# Reshaping a minibinder for a Nocardia DUF6968 protein

The target was a DUF6968 domain-containing protein from Nocardia.

Target sequence: MVPTACSLALADLHASRHRVAGMTTWELGEPVATRELRKGENSVTVVFGKPQQAEGGGYYCPVRVDGIEADPTTRAIFGMDSVQALIEAMSFAGRVLEATGEYTFEGGPDLGFPRG

Starting binder sequence: GSNKGKSPTFTYTWKDKNGNTRVLPAQFPKGYTAEMIKKLDADTLRAILHQYEDVPPKVLDEAVKALKKQFQ

Backbone model:
């Protein structure tokens, strides 16, 4: 987010999400797991937030990938309970990142996320 | 992988930047029901549709509108 000089989203501090410039932005919340990847010589971090109960039912797990874009967005990955949401979020990260072929984990192309 | 059993499905047809016809074949996560889907807001529906298929933002917004009409 371009306006971010460290302080810009203060108006929505209690919201689990908000909409900026036509895009929905989800709050990462408390990080619960990370994975360090490489893209060439660049360090890339996949961050999973604590699964949160969704207002309409089910849960979502926030996911953010740091080190690719200057202003990364957080995605919300849904499931019926916190475990399903977490598994789905990890599977999502694997599917999206492995599809590019640009990332390595521990020197190899298998990023180690759950499949399916 | 598609879920077995009862979770609802939704499809949406669109054209990609090369002019090719594409299909957004969404199935809600296991355990979701039509009654729950009717109550979900547009931002939630957008996120769910996007978690299985990389779809341009504008197309995704149109797909959400179509989905809401289907599940009224």
């Amino acid at each position: 987010m371009v306006p971010t000089a460290c302080s810009l989203a203060l108006a929505d501090l209690h919201a689990s999400r908000h909409r900026v410039a036509g895009m929905t932005t989800w709050e990462l919340g408390e990080p619960v797991a990370t994975r360090e990847l490489r893209k060439g010589e660049n360090s890339v971090t996949v961050v999973f937030g604590k699964p949160q109960q969704a207002e309409g039912g089910g849960y979502y797990c926030p996911v953010r990938v740091d080190g690719i874009e200057a202003d990364p967005t957080t995605r919300a990955i849904f499931g019926m309970d916190s475990v399903q949401a977490l598994i789905e979020a990890m599977s999502f990260a694997g599917r999206v990142l492995e599809a590019t072929g640009e990332y390595t984990f521990e020197g190899g192309p298998d990023l180690g996320f759950p499949r399916g | 992988g598609s879920n077995k059993g009862k979770s609802p499905t939704f499809t949406y047809t669109w054209k990609d930047k090369n002019g090719n016809t594409r299909v957004l074949p969404a199935q809600f996560p296991k355990g979701y029901t039509a009654e729950m889907i009717k109550k979900l807001d547009a931002d939630t529906l957008r996120a769910i549709l996007h978690q299985y298929e990389d779809v341009p933002p504008k197309v995704l917004d149109e797909a959400v509108k179509a989905l809401k009409k289907q599940f009224q």

Every structure and binding effect you will meet here was computed, and none was measured.

## Step 1: Y32A

We began with Y32A, at a binder loop tyrosine that rested against the target's G79 and M80. The variant was inferior by the score, and no reliable bound arrangement emerged. Target glycines leave backbone exposed for a flat ring to cover, and alanine was probably too small for that job.

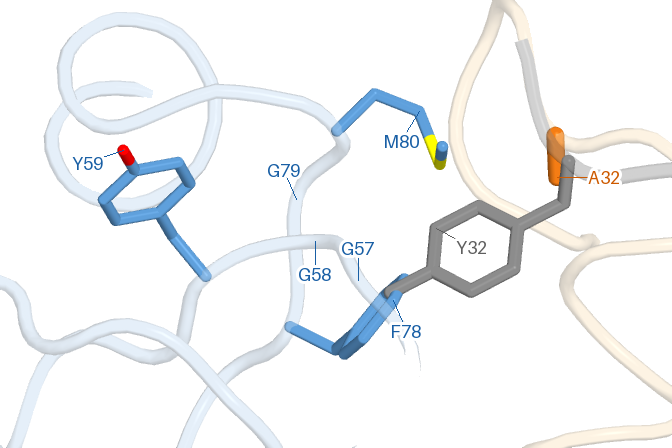
Y32A beside target G57 to Y59 and F78 to M80, with the old side chain gray, the new one orange and target residues blue. The close-ups each come from a single predicted structure, whose polar contacts are dashed; the description keeps to bonds found in a majority of the models.

## Step 2: G31S

Next door, G31S replaced a loop glycine that only grazed target M80. The predicted effect was negative. The binder could not be placed with confidence, so we had no contacts to read, but the loop may have needed glycine's backbone freedom.

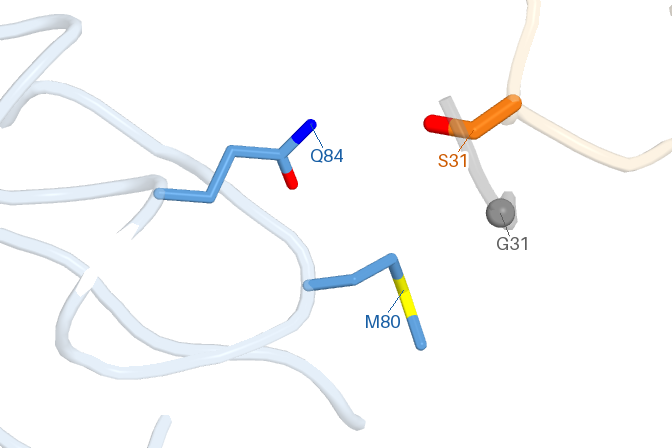
G31S, laid onto the earlier design's pose, near target M80 and Q84.

## Step 3: T44G/Y52H

In the binder's second helix, T44 hydrogen-bonded to target R17 and leaned on F78, while binder loop residue Y52 had no lasting partner. T44G/Y52H proved superior by the score and became the incumbent, our best design so far.

G44 just brushed target W26 and F78, and H52 held no steady contact. Elsewhere, binder P29 reached target F78, Y32 hydrogen-bonded to the G79 backbone, and K39 replaced L40 against target G56. Removing the threonine may have let the binder settle around F78, though neither swap was tested alone.

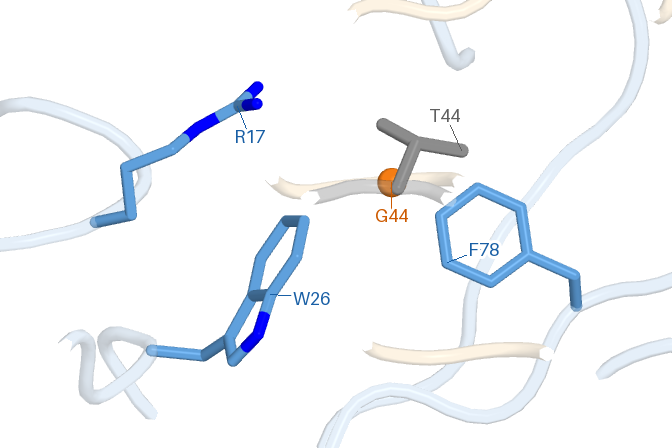
T44G with target R17, W26 and F78.

## Step 4: H50S

H50S shortened a second-helix residue that lay against target R75. Here the predicted effect was positive, and the swap was carried forward. Serine touched R75 only lightly, while binder M36 lost target G57 and binder Q51 lost target F92. Those losses hardly explained a gain; perhaps a small polar group simply left the long arginine more room.

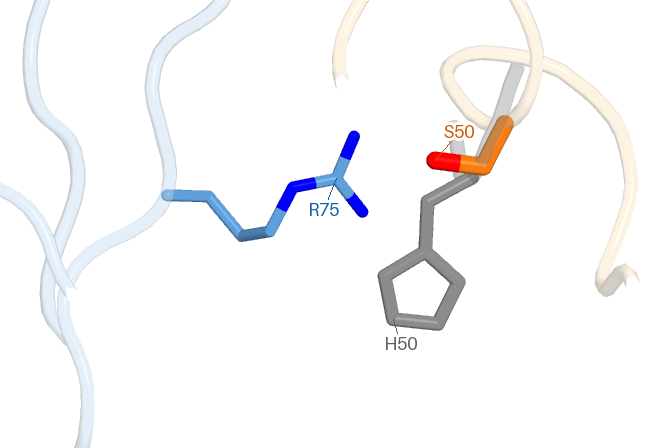
H50S with target R75.

## Step 5: M36Y/L40H

M36Y/L40H changed a first-helix methionine that sat on target M80 and a loop leucine that skimmed target A54, E55 and F78. By the score, the pair was inferior to the incumbent.

Y36 hydrogen-bonded to the target backbone at G58, H40 did so at G57, and binder D41 gained a backbone bond to target G56. But binder Y32 let go of target G79, and K39 of G56. The new rings may have traded away more useful contacts than they made.

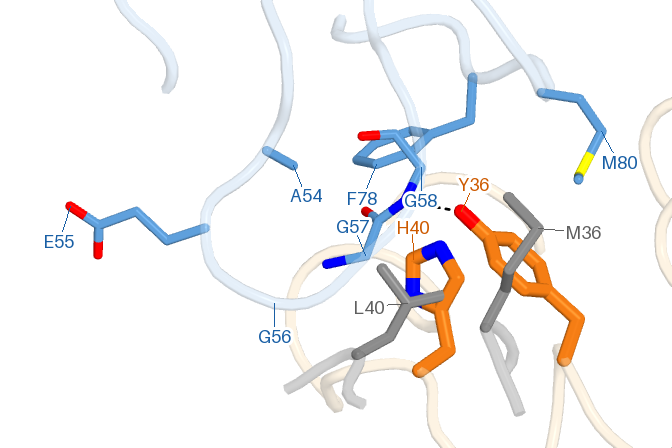
M36Y/L40H with target A54 to G58, F78 and M80.

## Step 6: G31W

With G31W we returned to the loop glycine at the edge of target M80. The predicted effect was strongly negative. Tryptophan spread across target F78, G79, M80, Q84 and E88, hydrogen-bonding to E88. Meanwhile, binder P29 lost F78 and G79, and Y32 lost M80. Its bulk apparently displaced its neighbours, and since serine had also fared poorly, this loop seemed to prefer no side chain here.

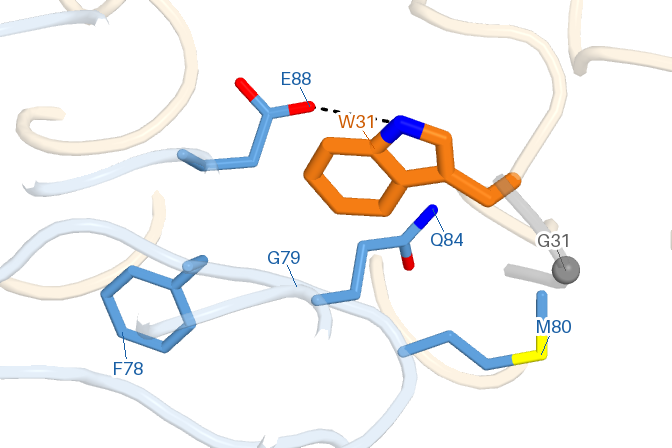
G31W with target F78, G79, M80, Q84 and E88.

## Step 7: P29V/H52R

P29V/H52R altered two binder loop positions: P29 lay on target F78 and G79, and H52 by now hydrogen-bonded to target R95. The result was far inferior by the score.

R52 formed a salt bridge with target E88, but V29 kept only G79, and binder Y32 lost its bond to that residue. Proline's ring restrains the backbone, so the loop may have loosened, although either swap could have been responsible.

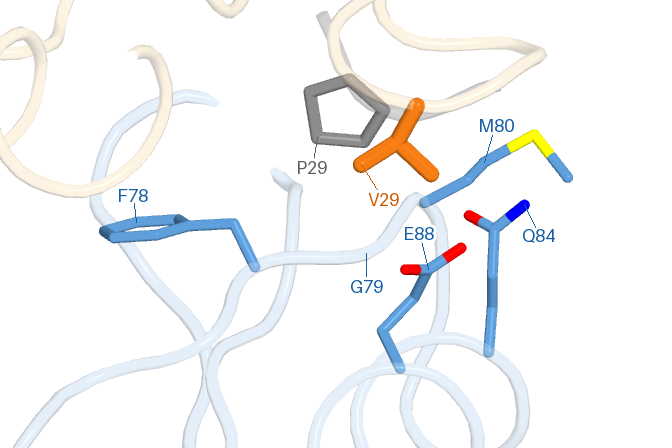
P29V with target F78, G79, M80, Q84 and E88.

## Step 8: P29L

What about changing that proline alone? P29L put leucine in its place over target F78 and G79. A large negative effect was predicted, and the complex had no dependable pose. Leucine is hydrophobic too, which suggested that proline's compact shape and rigidity were what counted.

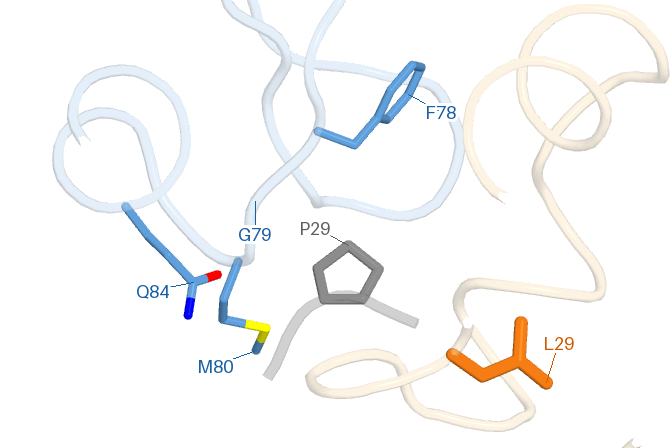
P29L, laid onto the earlier design's pose, near target F78, G79, M80 and Q84.

## Step 9: I48L

I48L moved the branch point of a second-helix side chain resting on target F78. The predicted effect was neutral, so the incumbent stayed. Leucine still met F78, as did binder L40 and Q51, while binder Y32 lost its bond to target G79. Either hydrophobic shape seemed to suit the aromatic ring.

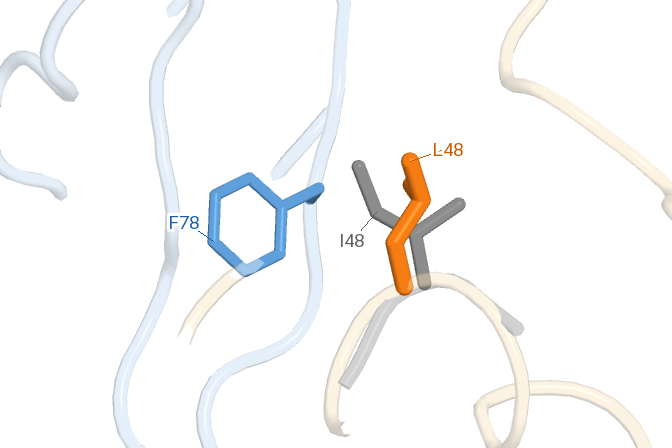
I48L with target F78.

## Step 10: D41S

Binder loop residue D41 made a salt bridge with target R17 but also sat near the like charge of target E55. D41S, which removed the charge, came out inferior by the score. Serine found no steady partner, and binder D43 stopped leaning on R17. The attraction to R17 had probably outweighed any repulsion from E55.

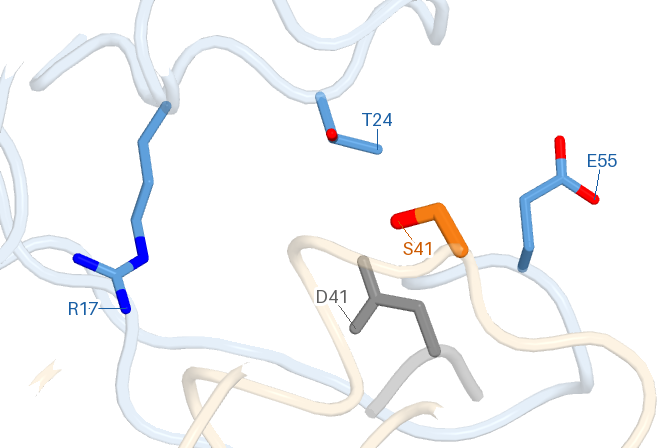
D41S with target R17, T24 and E55.

## Step 11: K39R

K39R exchanged positive side chains in the first helix, where lysine touched target G56. The score was essentially unchanged, and lysine was retained. Arginine made the same contact, which presumably needed only a long side chain. Binder D43 lost its salt bridge to target R19 at no evident cost.

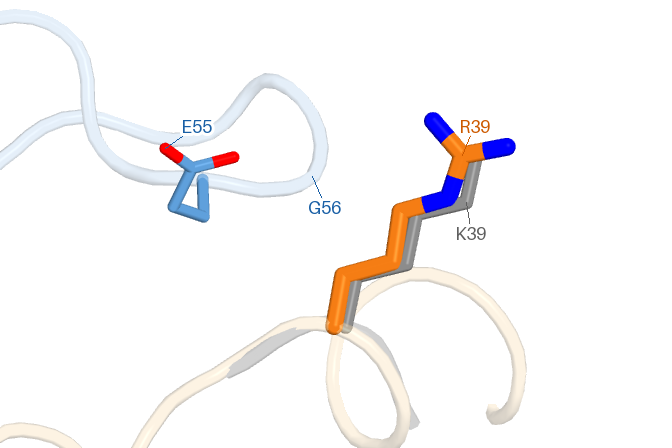
K39R with target E55 and G56.

## Step 12: Y32F/P57D

Y32F/P57D took the hydroxyl from the tyrosine that bonded to target G79 and covered M80, and replaced a third-helix proline with no regular target contact. Together they had a negative predicted effect.

F32 lay against target G58, F78, G79 and M80 without the hydrogen bond, and D57 engaged nothing steadily. We might suspect the missing hydroxyl, but step 9 had lost that bond harmlessly, so the added charge remained a suspect too.

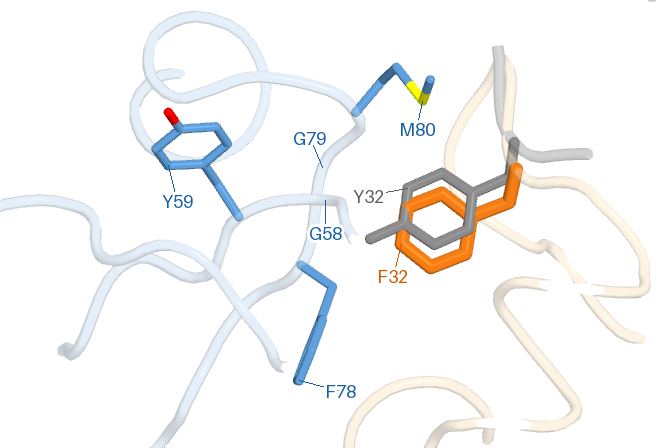
Y32F with target G58, Y59 and F78 to M80.

## Step 13: L40M/I48L

L40M/I48L changed two binder residues around target F78: I48 pressed on it, while L40 grazed it along with target A54 and E55. The variant was about level by the score and was not kept. M40 now rested on F78 as L48 drew back, so one hydrophobic contact may have compensated for the other.

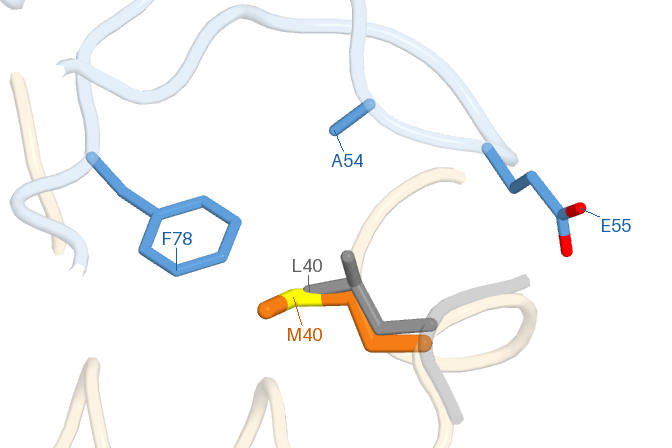
L40M with target A54, E55 and F78.

## Step 14: K30E

K30E reversed the charge of a loop residue whose backbone hydrogen-bonded to target Q84. Little change was predicted, and the incumbent stood. E30 lacked that bond and only skirted target M80 and Q84, suggesting that neither the bond nor the charge contributed much.

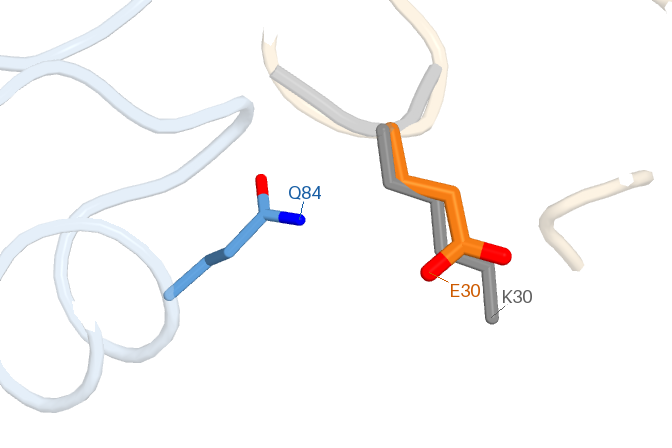
K30E with target Q84.

## Step 15: P29D/M36Q

P29D/M36Q put polar side chains where the binder's proline met target F78 and G79 and its methionine met target M80. By the score this design was greatly inferior, and its placement was uncertain. Losing both nonpolar contacts plausibly undid the fit, though we could not divide the blame.

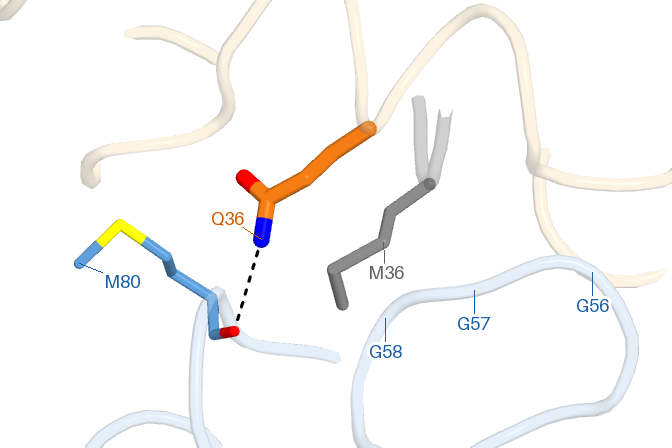
M36Q with target G56, G57, G58 and M80.

## Step 16: P57Q

P57Q replaced the third-helix proline, which had no stable contact with the target. The predicted effect was positive, giving us a new incumbent.

Q57 hydrogen-bonded to the backbone of target G22 and nestled against G22 and M23. Binder D61 took over from D43 in the salt bridge to target R19. Glutamine's long, neutral side chain probably helped bring the third helix into the interface, reaching a partner that aspartate had not.

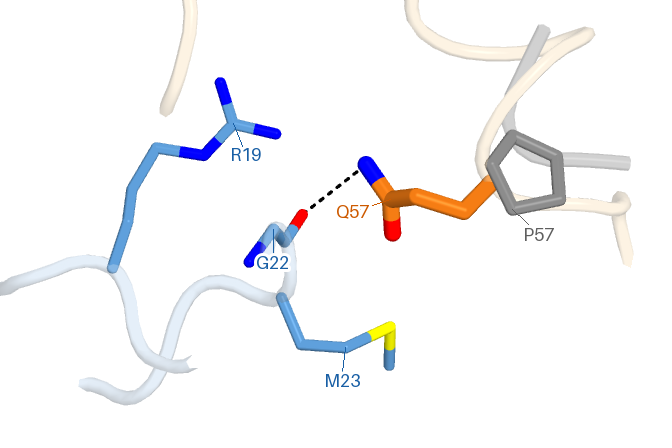
P57Q with target R19, G22 and M23.

## What this target wanted

The best design carried T44G/H50S/Y52H/P57Q and was far superior to the start by the score, with a confidently predicted interface.

Final binder sequence: GSNKGKSPTFTYTWKDKNGNTRVLPAQFPKGYTAEMIKKLDADGLRAILSQHEDVPQKVLDEAVKALKKQFQ

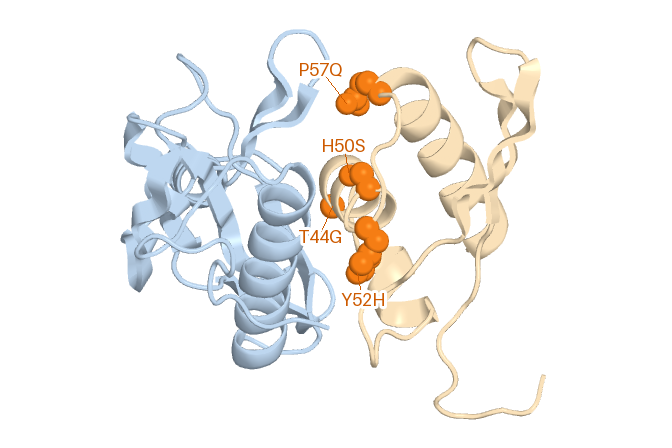
The whole final complex, with the target pale blue, the binder pale orange and side chains that differ from the start as orange spheres.

So what should you take away? The predictions favored covering the target's F78, G79 and M80 with a binder loop holding proline at 29, glycine at 31 and tyrosine at 32, supported by M36 and a branched hydrophobic residue at 48. Around that core, they favored an acid at 41 for target R17, a small polar residue at 50 beside target R75, and glutamine at 57 reaching target G22 and M23. Binder G44 and H52 were supported only as a pair, while positions 30 and 39 tolerated the swaps tried.

The predictions argued against replacing binder P29 or G31, shrinking Y32 or neutralizing D41. They also disfavored bulky additions that won new contacts while loosening the loop's hold on target F78 to M80.